Design review of a minibinder against a bacterial HxlR-like helix-turn-helix family protein

The site on this HxlR-like protein posed a problem of mixed chemistry. Leucines and small helical residues lay beside acidic side chains, arginines and loop backbone, so a binder had to cover nonpolar surface while accommodating the polar groups around it. All structures and binding outcomes described here were computed predictions, not measurements.

Target sequence: MSAVDCPVRDVLDRIGDKWSTLILGTLAAGPHRFSAVQRTVPDISKRMLTQTFRDLERDGLVARTVFPTKPPSVEYRLTPLGQTILEPLDVLVRWADRSQADIEAARQAFDTAS

Starting binder, 85 residues: SKSPAPAETVAENFTNLERYLKEARERLRRRPDAVRELERLLRELRRLRREFEREHSGAISESEFYRALRPMQKIYRRMQELEAQ

The two are predicted to dock like this:
């Protein structure tokens, strides 16, 4: 049992991989099929996308629906909980975008001084 | 950095969401206030698409990706609220 659960840390651990922000954003305006999501996220393999969807489902952020077509078709969507995380992610993405030049300059100054 | 795949996904989302709104309008056709709101959302979506297409040609950044999709998410959630009433 974790003695300390910081809600912020727990959320960051769940969404901090390099693909989850693009996957969650792709689903923002409704359901998508697996292949549509895969096209959005460069360099993700089918195996990794499958695992990432499983992780997001386990966390309650994504759900899938199986339609009775032949063969069965599958769509992924944000749950109500998953929809709520897009606002904080948007804020973080905007901050990172605005801060990129300053962060790079600081990194170069540090690297030059060392 | 920028890539063309996220811009294509934004375009797909515009198309899909327009379809979802039209389908919701048909399902809710006997509720005039809901139909009026769905028509407002369709006009808003079409305006957002025109703005996106005017401002971007090809690859977009992740920040631009989110900026395009967040207003669409709000439209989608409003549609879901209308259907849940």
């Amino acid at each position: 049992m974790s003695a300390v659960d910081c809600p912020v840390r727990d959320v960051l651990d769940r969404i901090g991989d390099k693909w989850s922000t693009l996957i969650l954003g792709t689903l923002a305006a409704g359901p998508h099929r697996f292949s549509a999501v895969q096209r959005t996220v460069p360099d993700i393999s089918k195996r990794m996308l499958t695992q990432t969807f499983r992780d997001l489902e386990r966390d309650g952020l994504v759900a899938r629906t199986v339609f009775p077509t032949k063969p069965p078709s599958v769509e992924y969507r944000l749950t109500p909980l998953g929809q709520t995380i897009l606002e904080p992610l948007d804020v973080l993405v905007r901050w990172a975008d605005r801060s990129q030049a300053d962060i790079e300059a600081a990194r170069q100054a540090f690297d030059t001084a060392s | 950095s920028k890539s063309p795949a996220p811009a294509e996904t934004v375009a797909e989302n515009f198309t899909n969401l327009e379809r979802y709104l039209k389908e919701a309008r048909e399902r809710l056709r006997r509720r005039p206030d809901a139909v009026r709101e769905l028509e407002r959302l369709l006009r808003e979506l079409r305006r957002l698409r025109r703005e996106f297409e005017r401002e971007h040609s090809g690859a977009i950044s992740e920040s631009e990706f989110y900026r395009a999709l967040r207003p669409m998410q709000k439209i989608y959630r409003r549609m879901q609220e209308l259907e849940a009433q």

Binder helix 1 ran past target Thr26, Pro31, Arg39 and Thr40, while helix 3 lay across the target helices bearing Gly25 and Leu86. Each variant was made from, and compared with, the best binder so far, called the working design. Substituted residues always belong to the binder, and substitutions were carried forward only where stated.

1. Ala5→Leu in helix 1 was paired with Arg70→Glu in helix 3. Ala5 had grazed target Arg39 and Thr40, while Arg70 had rested on target Leu86 and Glu87 and salt-bridged Asp90. The predicted binding call was a loss. Leu5 reached target Leu22 and Pro42, and Glu70 paired with target Arg94 but sat near Asp90, where repulsion probably outweighed those additions.

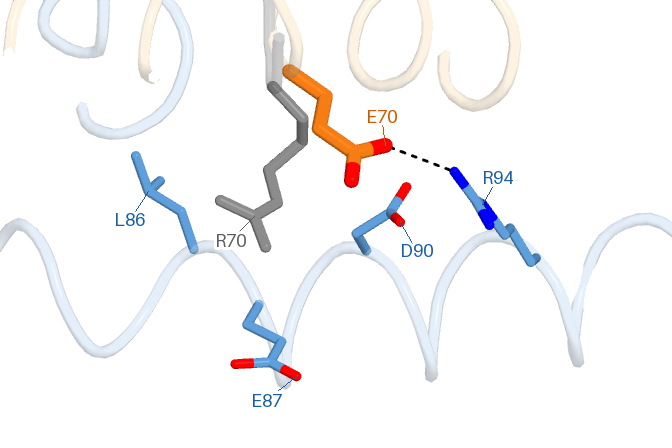
Arg70→Glu near target Leu86, Glu87, Asp90 and Arg94, with the old side chain gray, the new one orange and target residues blue. Each close-up shows one of several predicted models, with close polar atoms joined by dashes; only those that persist from model to model count as bonds in the text.

2. Ala5→Gly, Thr9→Asn and Asn13→Gln altered helix 1, where Thr9 had hydrogen-bonded to target Thr40 and Asn13 to the backbone of target Thr26. The modelled interface became much weaker. Gly5 had no lasting contact, Asn9 bonded to the target's Arg39 backbone, and Gln13 to its His32 and Thr40. Glycine may have loosened the helix, or the rearranged bonds fitted less well.

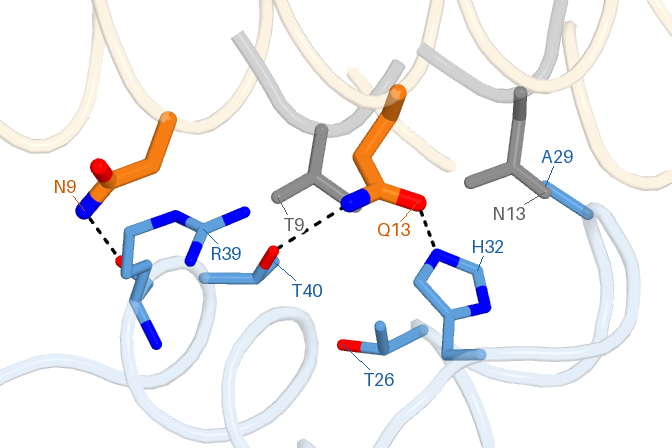
Asn13→Gln and Thr9→Asn with target Thr26, His32, Arg39 and Thr40.

3. Tyr66→Arg, Arg70→Asn and Gln73→Tyr altered helix 3. Tyr66 had spanned target Thr21, Gly25, Leu89, Asp90 and Val93, while Arg70 and Gln73 shared target Leu86. The combination appeared to impair predicted binding severely. No reliable placement emerged, so new contacts could not be read, although putting charge on a largely nonpolar patch was a plausible cause.

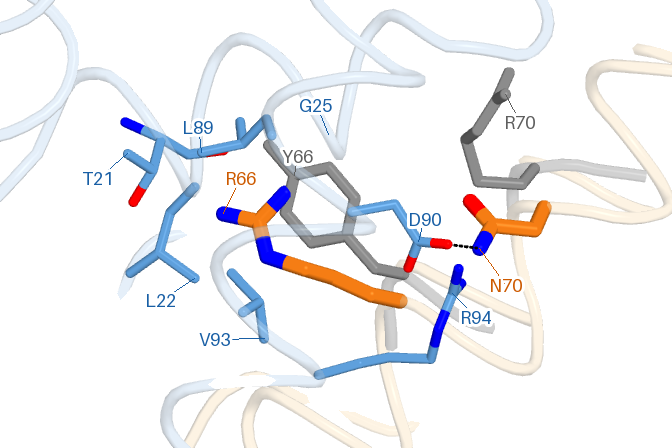
Tyr66→Arg and Arg70→Asn with target Thr21, Leu89, Asp90 and Val93.

4. Leu69→Val and Gln73→Trp replaced a leucine lying over target Gly25 and a glutamine bonded to the target's Gln83 backbone. Predicted binding weakened relative to the working design. Val69 scarcely reached Gly25, and Trp73 bonded to that glycine's backbone instead of Gln83. Binder Thr9 and Asn13 lost hydrogen bonds, suggesting that the redistributed bulk disturbed helix 1.

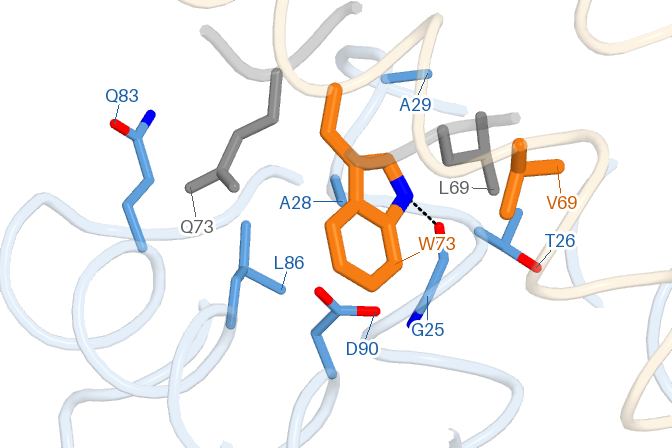
Gln73→Trp and Leu69→Val with target Gly25, Ala28, Gln83 and Leu86.

5. Asn16→Asp, at the fringe of target Pro31 and His32, accompanied Tyr66→Leu and Arg70→Tyr, where both old residues had touched target Asp90. The computed binding call was a loss. Asp16 made no stable contact, Leu66 kept only target Val93, and Tyr70 covered the same residues as arginine without its salt bridge. Reduced packing at position 66 may have contributed.

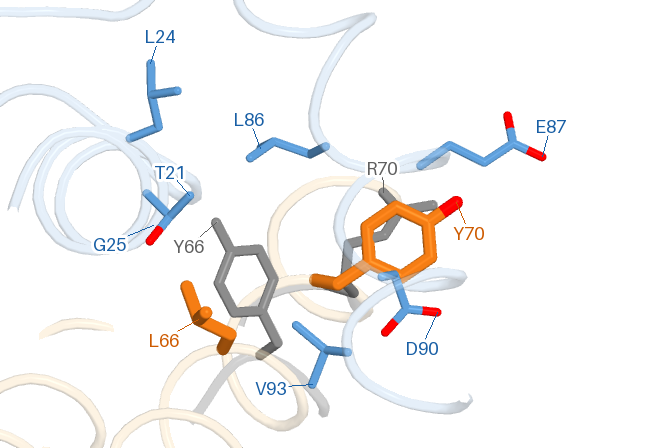
Tyr66→Leu and Arg70→Tyr with target Thr21, Leu86, Asp90 and Val93.

6. Ala5→Gly and Met72→Phe changed two marginal contacts, the first with target Arg39 and Thr40, the second with target Ala29. The interface was predicted to become much weaker. Phe72 settled against Ala29, but Gly5 disengaged and binder Thr9 and Asn13 lost hydrogen bonds. Glycine's poor helix propensity was again a suspect, though the ring could also have been responsible.

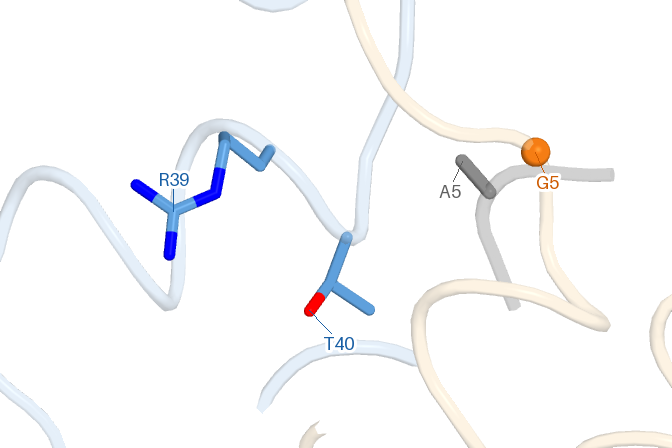
Ala5→Gly with target Arg39 and Thr40.

7. Ala5→Leu enlarged the same lightly engaged alanine, and Glu12→Arg reversed a charge that had paired with target Arg39. Together they appeared to have little effect on predicted binding. Leu5 met target Leu22 and Pro42, while Arg12 faced the like charge of Arg39. Added packing may have offset repulsion, or neither mattered much.

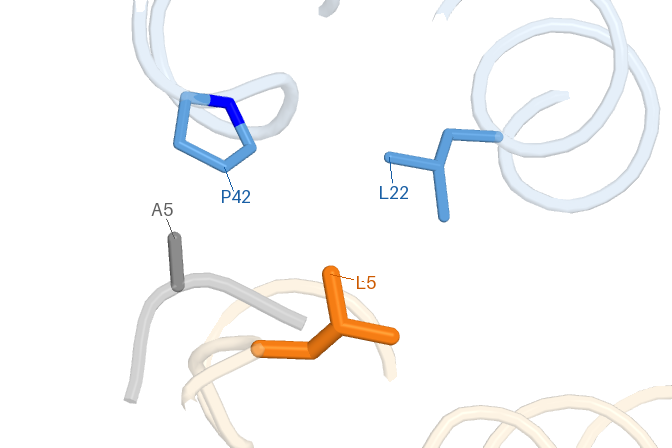
Ala5→Leu with target Leu22 and Pro42, the old binder overlaid on the new pose.

8. Glu62→Asp and Tyr66→Ala shortened two helix 3 residues that had both hydrogen-bonded to target Thr21 and touched Val93. Computed binding fell far below that of the working design. Asp62 kept only target Leu22, Ala66 hardly reached Val93, and the binder shifted. The missing ring and hydrogen bonds had probably helped seat helix 3.

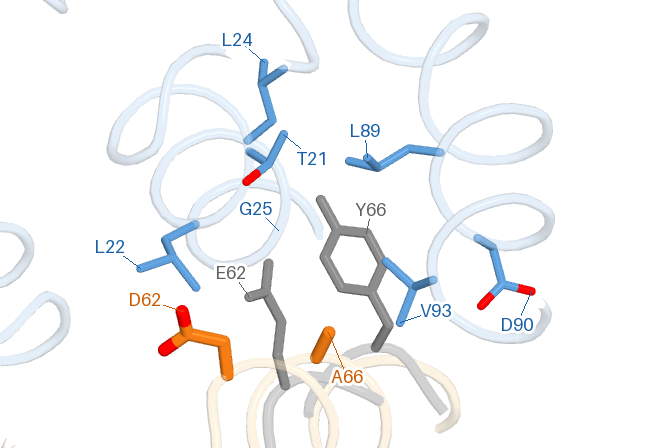
Tyr66→Ala and Glu62→Asp with target Thr21, Leu22, Leu89 and Val93.

9. Phe65→Tyr and Leu69→His added polarity to two residues covering target Gly25, with Phe65 also against target Leu22. The predicted call was a loss of binding. Tyr65 left Gly25 and bonded to target Thr26, while His69 stayed on Gly25. Binder Thr9 and Asn13 lost their Thr26 contacts, so the new hydroxyl may have competed with helix 1.

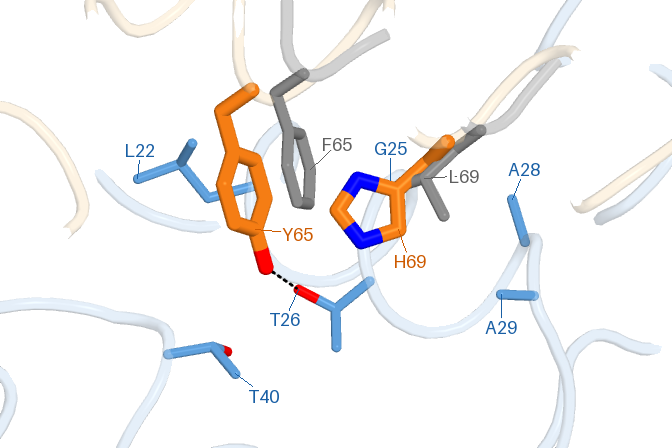
Phe65→Tyr and Leu69→His with target Leu22, Gly25 and Thr26.

10. Pro6→Leu, Tyr20→Arg and Arg70→Leu came together. Pro6 had skimmed target Thr40, Tyr20 had lain on target Gly30 and Pro31, and Arg70 had paired with target Asp90. The modelled interface became much stronger, and all three entered the working design. Leu6 brushed target Leu22 and Thr40, Arg20 touched Pro31, and Leu70 lay against target Leu86 and Asp90. The salt bridge was evidently dispensable here. Nonpolar packing at position 70 or removal of proline from helix 1 may have helped, but neither was isolated.

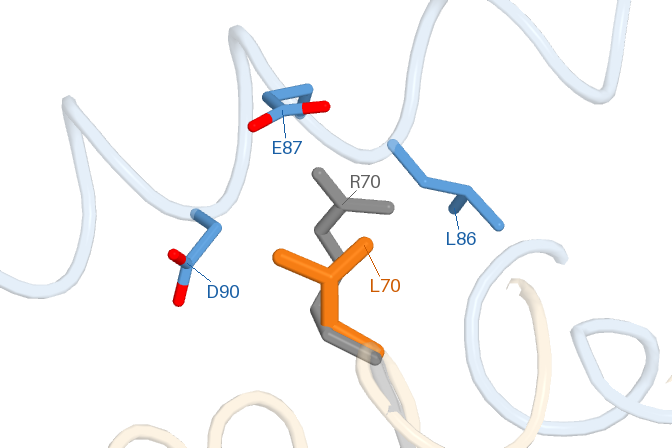
Arg70→Leu with target Leu86, Glu87 and Asp90.

11. Leu17→Val and Leu70→Tyr replaced one leucine just within reach of target Ala29 and another on target Leu86 and Asp90. The pair appeared to leave predicted binding about the same. Val17 met Ala29 more closely and Tyr70 added target Glu87, suggesting that position 70 could accommodate a ring as well as an aliphatic chain.

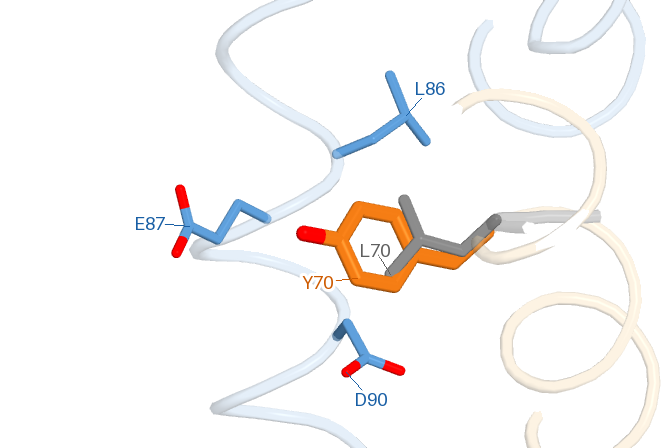
Leu70→Tyr with target Leu86, Glu87 and Asp90.

12. Arg20→Ser and Leu69→Thr shortened residues touching target Pro31 and Gly25, respectively. Predicted binding was essentially unchanged relative to the working design. Ser20 had no persistent partner, whereas Thr69 still covered Gly25. The loop contact from position 20 therefore seemed to contribute little.

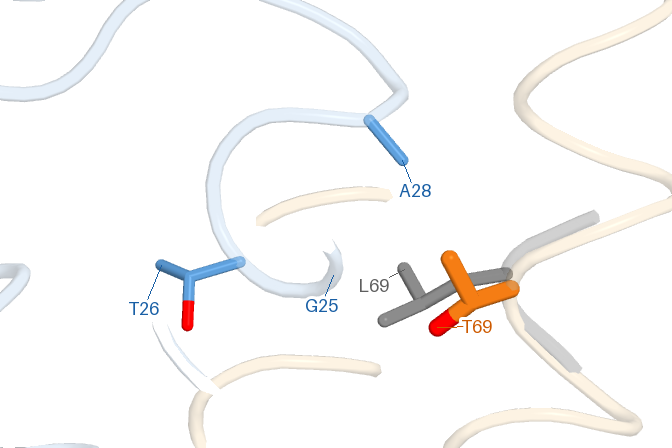
Leu69→Thr with target Gly25, Thr26 and Ala28.

13. Thr9→Asn was combined with Tyr66→Leu. Thr9 had contacted target Thr26 and Thr40, and Tyr66 target Thr21, Gly25, Leu89 and Val93. The computed binding call was no appreciable change. Leu66 retained only Val93, but Asn9 hydrogen-bonded to both Thr26 and Thr40, possibly compensating for the lost ring.

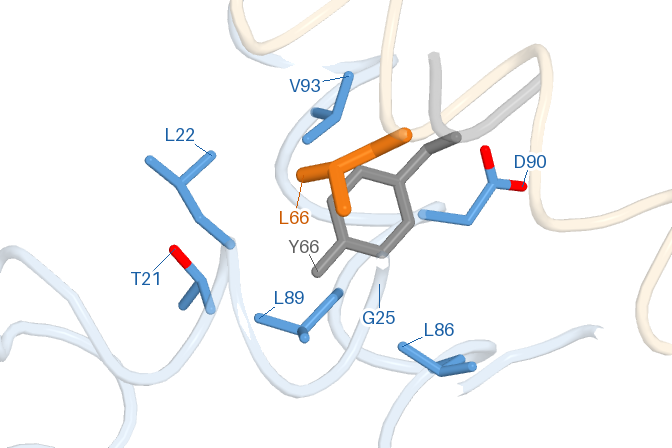
Tyr66→Leu with target Thr21, Gly25, Leu89 and Val93.

14. Asn13→Asp and Tyr76→Gly affected an amide bonded to the target's Thr26 backbone and His32, and a ring covering its Ala29 and Gly30. The interface was predicted to become far weaker. Asp13 kept His32 but lost the backbone bond, consistent with a carboxylate's lack of a donor. Gly76 gave up the loop contact and may also have destabilized helix 3.

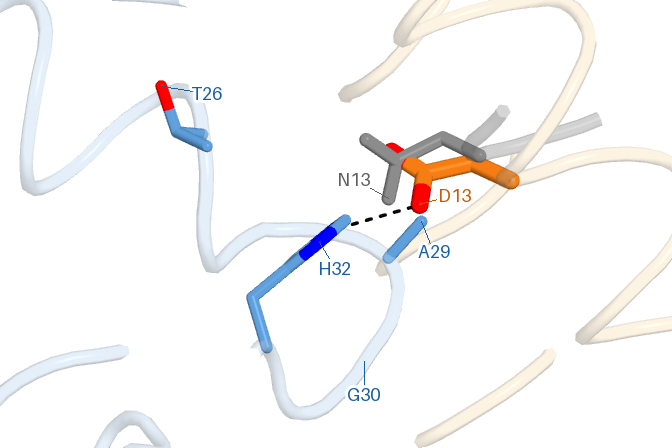
Asn13→Asp with target Thr26, Ala29, Gly30 and His32.

15. Tyr66→Leu and Gln73→Trp replaced residues that had bonded to the target backbone at Thr21 and Gln83. They appeared to impair modelled binding greatly. Leu66 touched target Thr21 and Val93, and Trp73 target Ala28, Leu86 and Glu87, but both bonds vanished. Leu66 had been tolerated in variant 13, which cast suspicion on tryptophan, although Asn9 was also absent here.

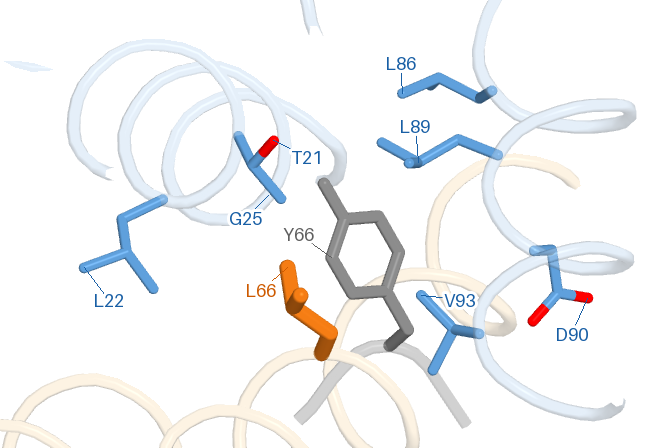
Tyr66→Leu with target Thr21, Leu86, Leu89 and Val93.

16. Thr9→Gln, Phe65→Thr and Tyr66→Asp changed the contact with target Thr26 and Thr40 and both rings over target Gly25. Predicted binding weakened sharply relative to the working design. The binder could not be placed with confidence. Stripping aromatic cover while introducing an acid near target Asp90 was a likely explanation.

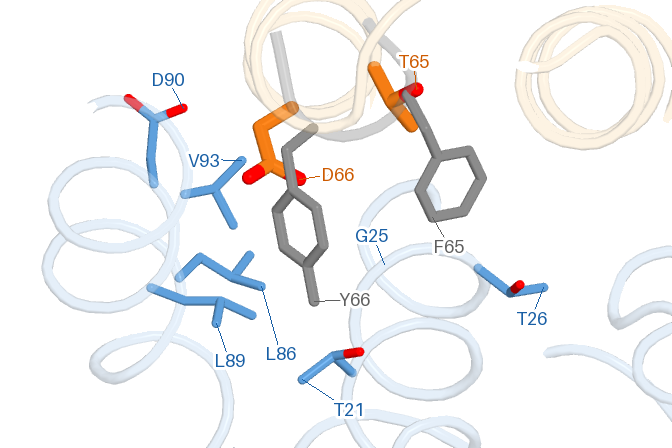
Tyr66→Asp and Phe65→Thr with target Gly25, Leu89, Asp90 and Val93.

17. Thr9→Asn and Leu70→Tyr revisited the residues lying on target Thr26 and Thr40 and on target Leu86 and Asp90. The predicted binding call was a gain, and both joined the working design. Asn9 bonded to both threonines, Tyr70 added target Glu87, and binder Glu8 gained a salt bridge to target Arg39. Neither substitution had brought a gain with other partners, so the benefit may have required both, or been masked earlier.

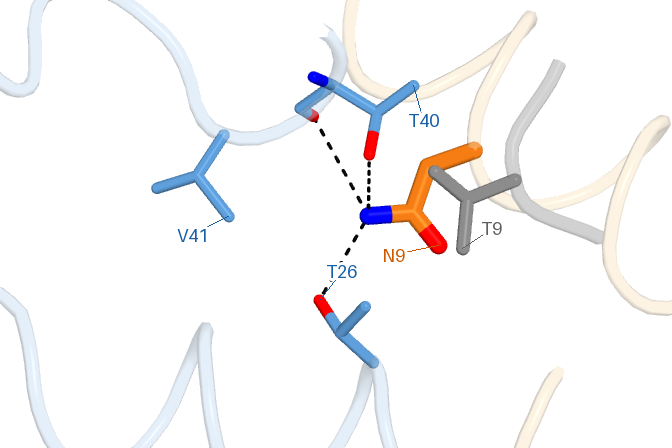
Thr9→Asn with target Thr26, Thr40 and Val41.

18. Glu8→Gln, Glu12→Asp and Asn13→Glu altered both partners of target Arg39 and the amide bonded to the target's Thr26 backbone. The computed interface became weaker. Gln8 and Asp12 held no steady contacts, and Glu13 turned to target His32. Losing the salt bridges and backbone bond together probably loosened helix 1.

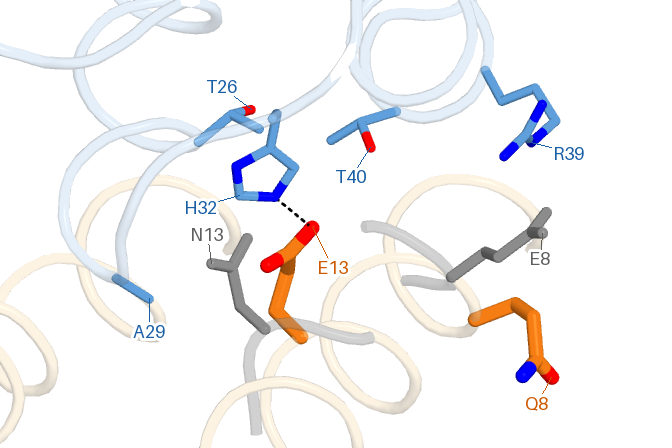
Asn13→Glu and Glu8→Gln with target Thr26, His32, Arg39 and Thr40.

19. Asn13→Gln lengthened the amide at target Thr26, and Arg67→Lys replaced a residue that lay on target Val93 and Arg94 and paired with Asp97. The two appeared to impair predicted binding. Lys67 kept the same partners, and Gln13 bonded to the target backbone at Gly25, Thr26 and Ala29. These local contacts did not explain the loss, though binder Glu8 and Leu6 lost their hold on target Arg39 and Pro42, hinting that helix 1 had moved.

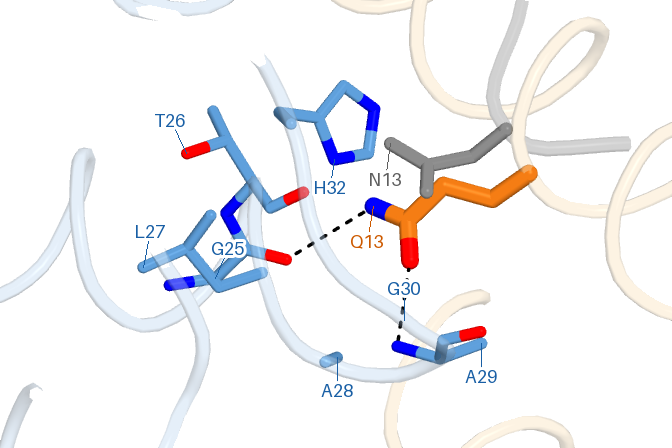
Asn13→Gln with target Gly25, Thr26, Ala29 and His32.

The best design overall was variant 17, carrying Pro6→Leu, Thr9→Asn, Tyr20→Arg and Arg70→Tyr relative to the start. Its predicted binding was far better than the starting binder's, and its interface was modelled with confidence.

Final sequence: SKSPALAENVAENFTNLERRLKEARERLRRRPDAVRELERLLRELRRLRREFEREHSGAISESEFYRALYPMQKIYRRMQELEAQ

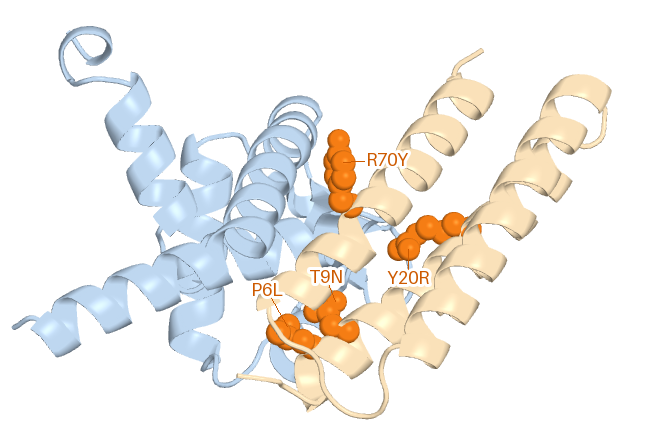
The whole final complex, with the target pale blue, the binder pale orange and side chains that differ from the start as orange spheres.

Every variant combined substitutions, so preferences at single positions remain inferences. On binder helix 3, the predictions favored a largely nonpolar core: Phe65 over target Leu22 and Gly25, Tyr66 against target Thr21, Leu89 and Val93, and tyrosine or leucine at position 70 over target Leu86 and Asp90. Leucine or threonine served at position 69, while leucine at 66 was tolerated only alongside Asn9. Further along, they favored keeping Gln73 to bond with the target's Gln83 backbone and Tyr76 to cover its Ala29 and Gly30.

On helix 1, the predictions favored short amides: Asn13 at the target's Thr26 backbone and, together with Tyr70, Asn9 between target Thr26 and Thr40. Glutamates at positions 8 and 12 complemented target Arg39, though Glu12 was replaceable in one pairing. The predictions disfavored combinations containing glycine at binder position 5 or 76, a small or charged residue at 66, glutamate at 70, a more polar residue at 65, an aromatic ring at 73, or any tested replacement for Asn13.